# Reshaping a nanobody against an anti-sigma factor antagonist

A lone tyrosine, set in a loop among acidic residues, marks this site on an anti-sigma factor antagonist from Pseudomonadota. Nearby lie a hydrophobic stretch of helix and two arginines.

Target sequence: MKIETRPAGTATILVLSGEVDLRHSPNLRKALMELMLEKRAVAVDLSGVEYIDSSGIAGLVEAYQMARKNGTRFVLAAISDPVRRVLQLARLDRVFTIADTVETALEG

Starting nanobody: EVQLVESGGGLVQPGRSLTLSCAASGFSISRNIMGWYRQAPGKQRELVAAILDDITSYADSVKGRFTISRDNAKNSIYLQMNSLRPEDTALYYCAAQRLRSSEEYWGQGTQVTVSS

Predicted starting complex, target first:
């Protein structure tokens, strides 16, 4: 799993690629929590994510909950079919804000 | 060769319980969405329950009555069906959906009949 951050105006884009699983979830959670402490809008670019498990999902939920506390936007962008299936299984596809592209995630 | 083999179906009276089993071979159920589907005569196949790791999901019609579980050591999933009703009568299928591809695997089904 590879994690990058990029500024985008007053928002931050977190770019993920590879597998988001138990081995890599601590790094993802750390990156997300650091961004949530900055209290900026965050878009998570998932276009390169091939696999996500329950530990990866838990990290995203935690960040979502913190964004709600902060009153900031937290958007998942460009999710792949595997990621969409896991979100649907967990009934989180209607909880998260999901955009087709990073560009549309930042427009809101 | 990937196989899913269901067992545990039968004829039972309303209000009784059954446990369905699905043994998988040719792949590990870990890191795959495993599920139970059912199809009543003349109806479309519908999802009953699904599981990935500790994440579970249920059709509204079975919530509180059915429980999906898995045993990675036996490479198997189970469906505990309590408080059975006549409308639960169907052919029950085990299915696997690979997370990294569009591949789906289906068992042959086990019949559950709930009747007085």
């Amino acid at each position: 799993m590879k994690i990058e951050t990029r500024p985008a105006g007053t928002a931050t884009i977190l770019v993920l690629s590879g597998e988001v699983d138990l081995r890599h979830s601590p790094n993802l959670r750390k990156a997300l929590m650091e961004l949530m402490l900055e209290k900026r809008a965050v878009a998570v670019d998932l276009s390169g994510v091939e696999y996500i498990d329950s530990s990866g999902i838990a990290g995203l939920v935690e960040a979502y909950q913190m964004a709600r506390k902060n009153g900031t936007r937290f958007v998942l962008a460009a999710i792949s079919d595997p990621v969409r299936r896991v979100l649907q299984l967990a009934r989180l596809d209607r909880v998260f804000t999901i955009a087709d592209t990073v560009e549309t995630a930042l427009e809101g | 060769e990937v196989q899913l083999v269901e067992s545990g179906g039968g004829l039972v009276q309303p209000g009784r319980s059954l446990t369905l089993s699905c043994a998988a071979s040719g792949f590990s159920i870990s890191r795959n969405i495993m599920g139970w589907y059912r199809q009543a005569p003349g109806k479309q196949r519908e999802l009953v329950a699904a599981i990935l790791d500790d994440i579970t999901s249920y059709a509204d019609s079975v919530k509180g009555r059915f429980t999906i579980s898995r045993d990675n050591a036996k490479n198997s999933i189970y469906l505990q069906m309590n408080s059975l009703r006549p409308e639960d009568t169907a052919l029950y299928y085990c299915a696997a959906q690979r997370l990294r591809s569009s591949e789906e695997y289906w068992g042959q089904g086990t019949q559950v009949t709930v009747s007085s």

All structures and changes in binding described here were predicted, not measured. Each nanobody mutant was compared with the reference, the best design up to that point. Numbering is sequential rather than by an antibody scheme, and residues belong to the nanobody unless assigned to the target.

## 1. Ser57 to Asp

Ser57, in CDR2, rested against target Leu89 and hydrogen-bonded to target Arg91. With Asp there, binding was expected to decrease relative to the starting reference. No reliable pose emerged, but placing a charge beside the leucine may have cost more than the arginine could repay.

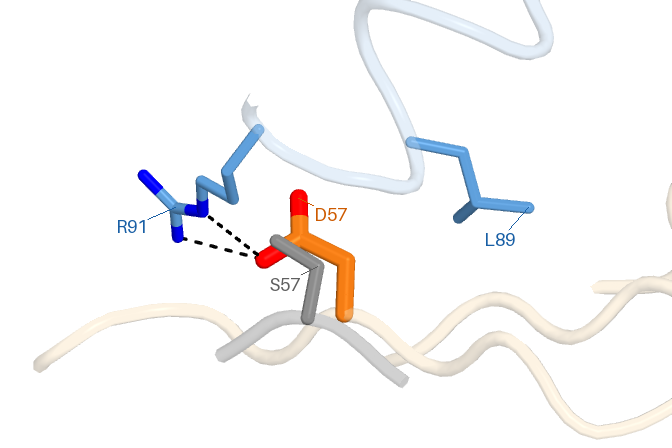
Ser57 (gray) to Asp (orange), with target Leu89 and Arg91 in blue. In every panel, a dashed line is a polar contact in that particular model; only those that persist from model to model count as bonds in the text.

## 2. Ile33 to Leu

Ile33, in CDR1, lay against target Arg85 and Leu89. The Leu mutant seemed, in the prediction, to bind less strongly than the reference. Its placement was uncertain, though the two residues are isomers, which suggests that shape mattered here.

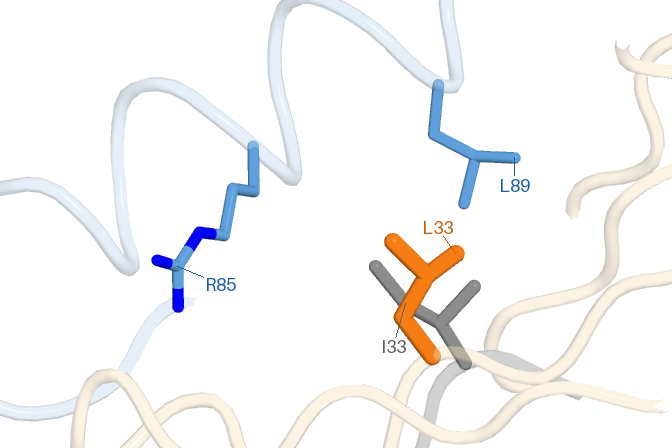
Ile33 to Leu, beside target Arg85 and Leu89.

## 3. Arg31 to Ser

Arg31, in CDR1, formed salt bridges with target Glu19 and Asp21 and leaned on target Tyr51. The modelled interface after mutation was plausibly less stable. Its geometry was unresolved, but a short, neutral serine presumably could not replace those interactions.

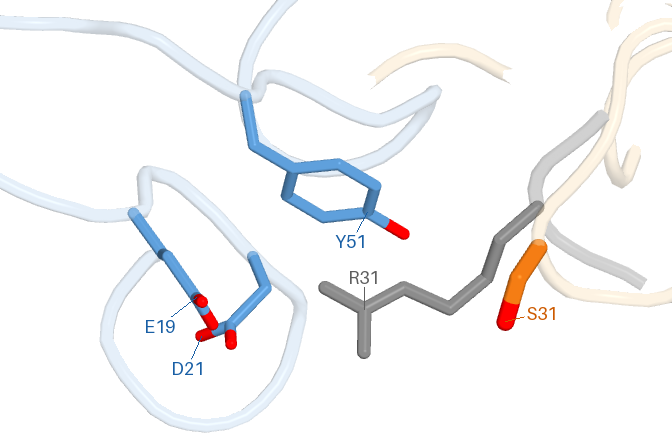
Arg31 to Ser, with target Glu19, Asp21 and Tyr51.

## 4. Ile33 to Val and Ala59 to Glu

Ile33 contacted target Arg85 and Leu89, while Ala59, in CDR2, grazed target Arg91. With both mutations, binding was expected to fall below the reference. Valine may have left a gap, but without a dependable pose or separate mutants, neither change could be blamed.

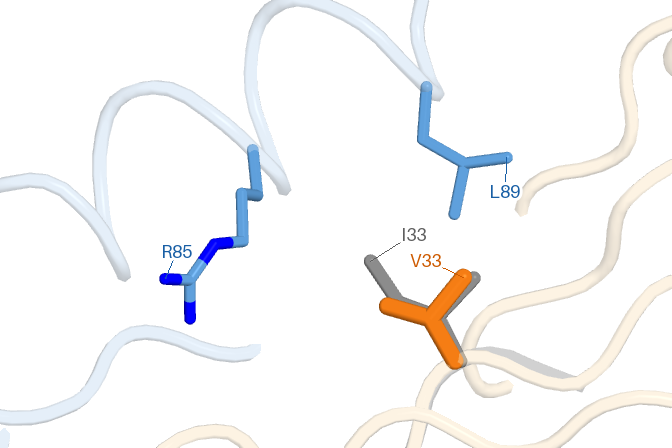
Ile33 to Val, laid onto the earlier pose beside target Arg85 and Leu89.

## 5. Ser102 to Gly

Ser102, in CDR3, only brushed target Arg85. The Gly mutant was predicted to bind far more strongly and became the reference.

Glycine made equally little contact. Elsewhere, Asp53 gained a hydrogen bond to target Tyr51 and escaped the like charge of target Asp53, Asp60 formed a salt bridge with target Arg91, and Leu99 reached target Pro82. Ile33 and Arg98 lost contacts with target Arg85. Glycine's small size and backbone freedom may have let the loop settle differently.

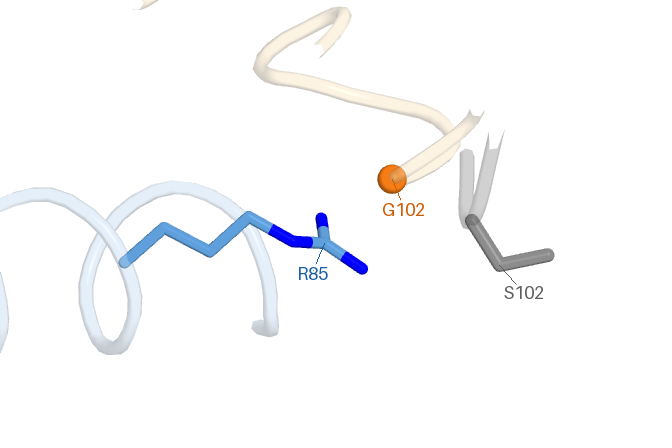
Ser102 to Gly near target Arg85, with the old binder laid onto the new pose.

## 6. Asp53 to Thr and Ile55 to Val

In CDR2, Asp53 hydrogen-bonded to target Tyr51, and Ile55 covered target Ser54, Leu89 and Ala90. The computed interface after these mutations was plausibly much less stable.

Thr53 touched target Tyr51 and Asp53 and hydrogen-bonded to the target Ile52 backbone. Val55 kept its partners and added target Val86. However, Ser57 and Tyr58 lost hydrogen bonds to target Arg91, and Asp54 approached target Asp53, costs that perhaps outweighed the gains.

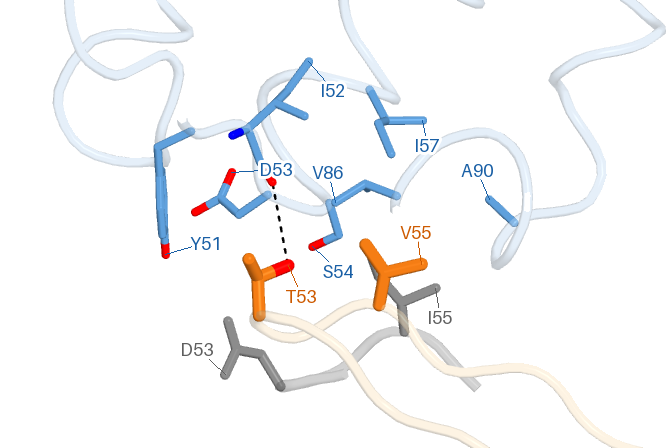
Asp53 to Thr and Ile55 to Val, with target Tyr51, Asp53, Ser54, Val86 and Ala90.

## 7. Arg98 to Lys and Leu99 to Ile

In CDR3, Arg98 had no steady partner, whereas Leu99 nestled among target Tyr51, Pro82, Arg85 and Val86. Once both were mutated, binding was expected to increase, and the pair was carried forward.

Lys98 skimmed target Arg85. Ile99 stopped packing against that arginine but kept its backbone hydrogen bond to it and its other partners. Ile33 gained contacts with target Arg85 and Leu89, while Asp53 lost its bond to target Tyr51. A closer fit along the helix is possible, though neither mutation could be credited alone.

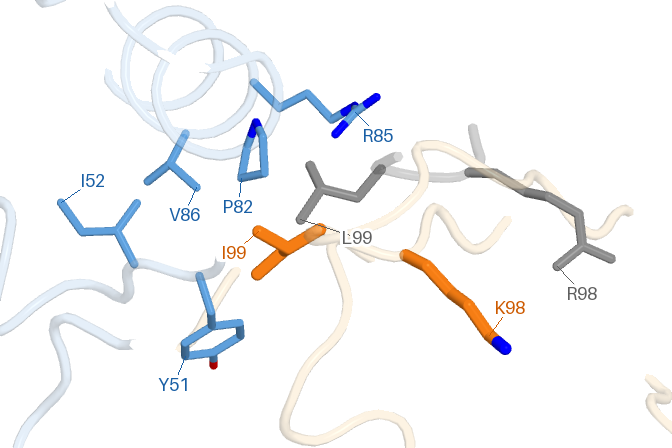
Arg98 to Lys and Leu99 to Ile, with target Tyr51, Pro82, Arg85 and Val86.

## 8. Asp53 to Leu and Ile99 to Phe

Asp53 now hydrogen-bonded to target Ser54, and Ile99 sat against target Tyr51, Pro82 and Val86. This mutant appeared in the model to bind far less strongly than the reference.

The nanobody adopted another pose, with Leu53 on target Ala58, Val61 and Glu62, and Phe99 scarcely reaching target Asp53. Lost hydrogen bonds, an oversized ring or both may have displaced it.

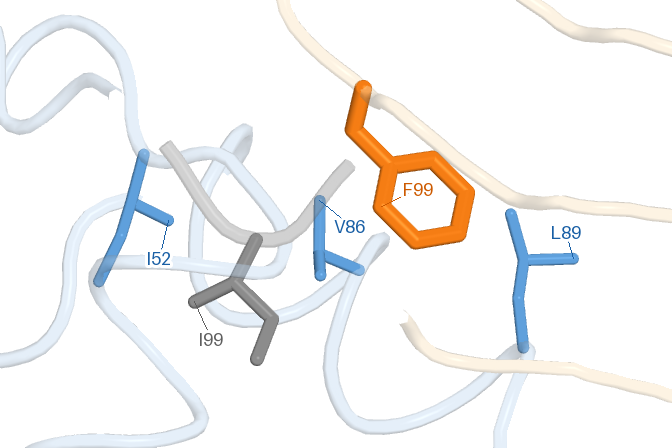
Ile99 to Phe, with target Ile52, Val86 and Leu89 and the old binder laid onto the new pose.

## 9. Ile99 to Trp and Arg100 to Ser

Ile99 occupied the same hydrophobic patch, and Arg100 formed salt bridges with target Glu19 and Glu50. The predicted interface after mutation was plausibly far less stable. No trustworthy pose was obtained; crowding by tryptophan and the loss of charge pairing were both reasonable suspects.

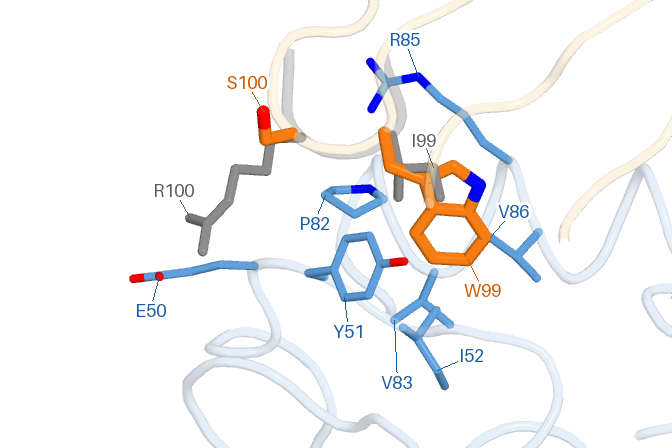
Ile99 to Trp and Arg100 to Ser, laid onto the earlier pose near target Glu50, Tyr51, Pro82 and Val86.

## 10. Gly102 to Ile

Gly102 made only glancing contact with target Arg85. With Ile in its place, binding was expected to drop sharply. The pose was uncertain, but a bulky, branched residue probably removed the room or flexibility that glycine provided.

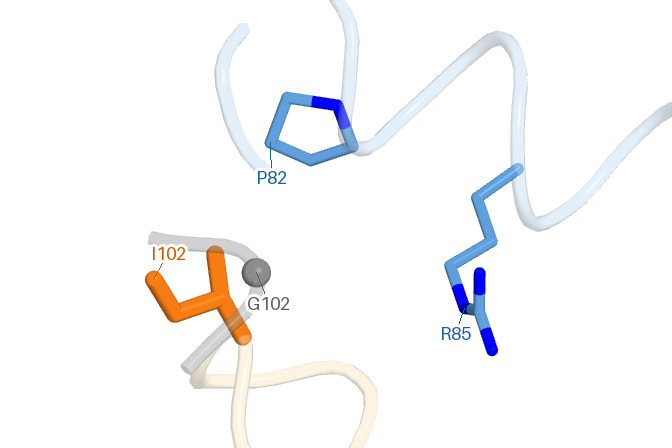
Gly102 to Ile, beside target Pro82 and Arg85.

## 11. Leu52 to His and Gly102 to Asp

Leu52, in CDR2, pressed on target Val86 and Leu89, while Gly102 bordered target Arg85. The mutant was predicted to bind about as strongly as the reference, which was retained.

His52 contacted target Tyr51 and Val86 and hydrogen-bonded to the target Ile52 backbone. Asp102 formed a salt bridge with target Arg85, though close to negatively charged target Asp81. The new bonds may have offset that repulsion and the loss of glycine.

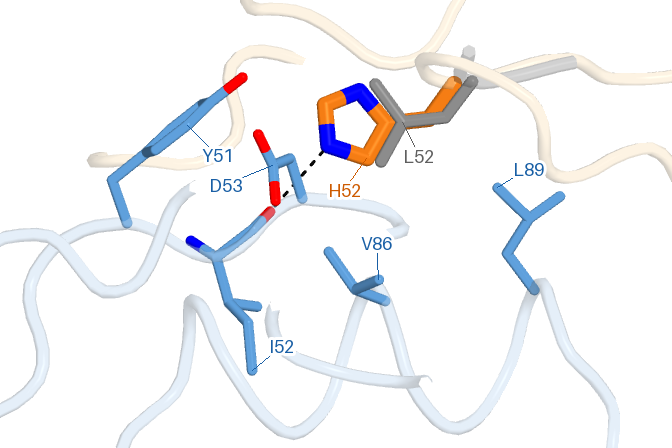
Leu52 to His, among target Tyr51, Ile52, Asp53, Val86 and Leu89.

## 12. Leu52 to Asn and Gly102 to Leu

Leu52 again started on target Val86 and Leu89, and Gly102 near target Arg85. After these mutations, the modelled interface was plausibly much less stable. No convincing pose resulted. Asparagine offered less hydrophobic surface, and Leu102 may have hindered the loop without a compensating salt bridge.

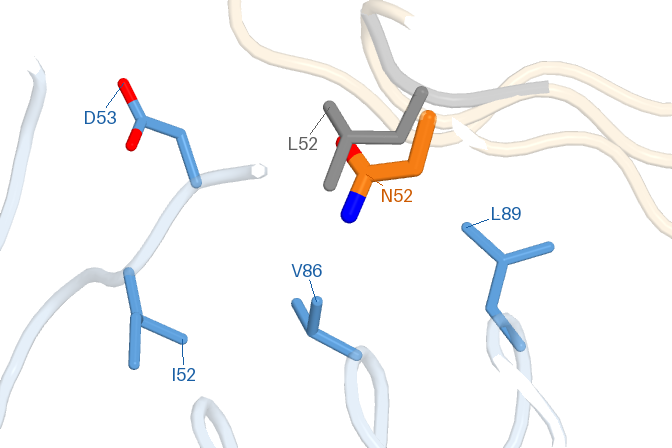
Leu52 to Asn, laid onto the earlier pose with target Ile52, Asp53, Val86 and Leu89.

## 13. Asp53 to Met

Asp53 sat near the like charge of target Asp53 while hydrogen-bonding to the backbone and side chain of target Ser54. With Met there, binding was expected to decrease greatly.

Met53 touched only target Asp53, and Gln97 and Arg100 lost packing against target Arg85 and Glu19, respectively. The aspartate's hydrogen bonds were apparently worth more than relief from repulsion.

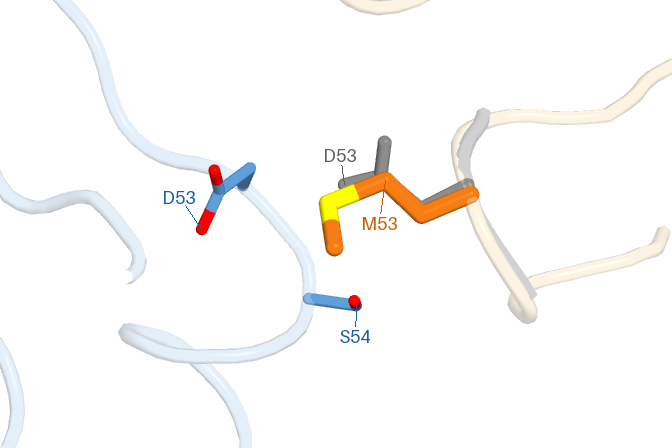
Asp53 to Met, facing target Asp53 and Ser54.

## 14. Asp54 to Thr and Ile99 to Leu

Asp54, in CDR2, hydrogen-bonded to target Ser54, and Ile99 met target Tyr51, Pro82 and Val86. The mutant's computed binding seemed about as strong as that of the reference, which stayed unchanged.

Thr54 preserved the hydrogen bond, and Leu99 added packing against target Arg85, but Ile33 and Leu52 slipped off target Leu89. These shifts may have balanced out.

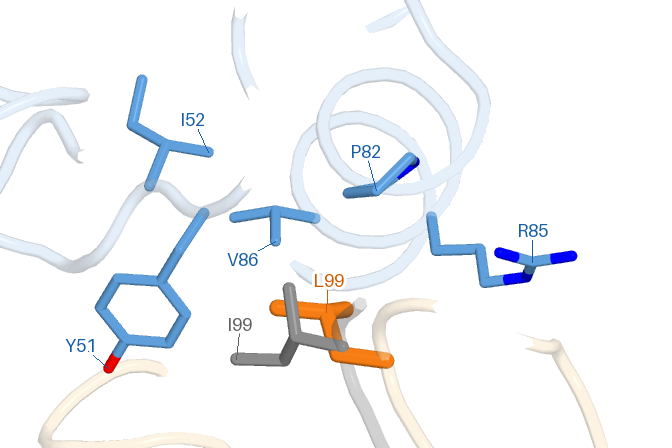
Ile99 to Leu, with target Tyr51, Pro82, Arg85 and Val86.

## 15. Leu52 to Phe and Asp54 to Ile

Leu52 contacted target Val86 and Leu89, and Asp54 hydrogen-bonded to target Ser54. The predicted interface after both mutations was plausibly more stable, and this mutant became the reference.

Phe52 kept both partners and also reached target Tyr51, Ile52 and Asp53. Ile54 rested against target Ser54 without the hydrogen bond. A ring spanning helix and loop may have helped, as may removing a negative charge near an acidic surface; the two effects were not separated.

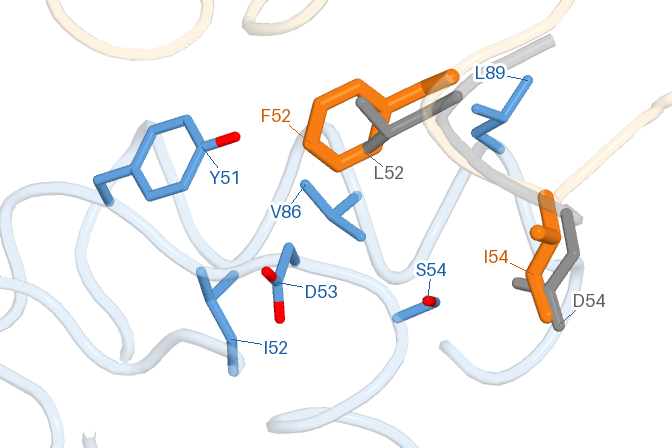
Leu52 to Phe and Asp54 to Ile, with target Tyr51, Ile52, Asp53, Ser54, Val86 and Leu89.

## 16. Arg31 to Ile and Ala50 to Leu

Arg31 paired with target Glu19 and lay on target Tyr51, while Ala50, in CDR2, hardly reached target Leu89. With both mutated, binding was expected to fall far below the reference.

Ile31 kept the tyrosine contact but lost the salt bridge. Leu50 packed against target Leu89, and Ile33 left target Arg85. The missing charge was a likely cause, consistent with the Ser31 mutant, although Leu50 may have contributed.

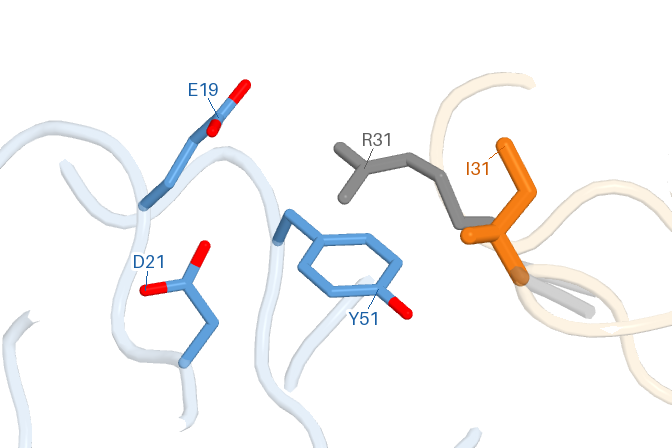
Arg31 to Ile, with target Glu19, Asp21 and Tyr51.

## What this target wants from a binder

The best design was mutant 15, which carried Leu52 to Phe, Asp54 to Ile, Arg98 to Lys, Leu99 to Ile and Ser102 to Gly. It had a confidently modelled interface and was predicted to bind far better than the start.

Final nanobody: EVQLVESGGGLVQPGRSLTLSCAASGFSISRNIMGWYRQAPGKQRELVAAIFDIITSYADSVKGRFTISRDNAKNSIYLQMNSLRPEDTALYYCAAQKIRSGEEYWGQGTQVTVSS

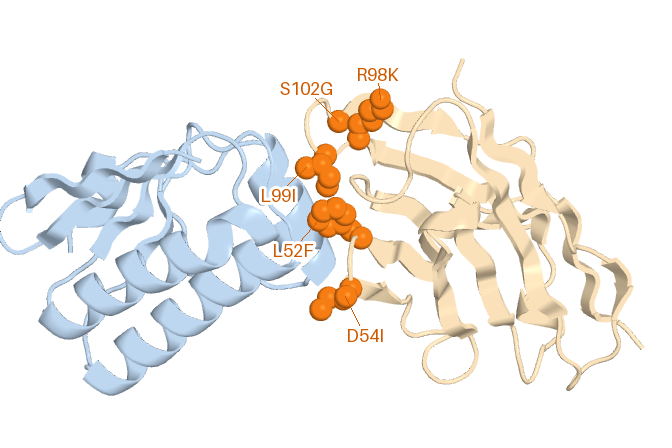
The final complex, with the target pale blue, the nanobody pale orange and side chains that differ from the start as orange spheres.

The predictions favored a hydrophobic center of well-matched shapes: Phe52 between the target's Tyr51 loop and helix, Ile55 on target Leu89 and Ala90, Ile33 against target Arg85, and Ile or Leu at position 99. Around it, they favored Arg31 and Arg100 facing the target's glutamates, Asp53 bonding to target Ser54, a backbone hydrogen bond between Tyr58 and target Arg91, and glycine at 102. Position 54 did not need a charge.

They disfavored removing the charge at 31, reshaping Ile33, replacing Asp53, and placing Asp at 57 or a bulky hydrophobic residue at 102. Aromatic residues at 99 also fared poorly, though only ever alongside a second mutation.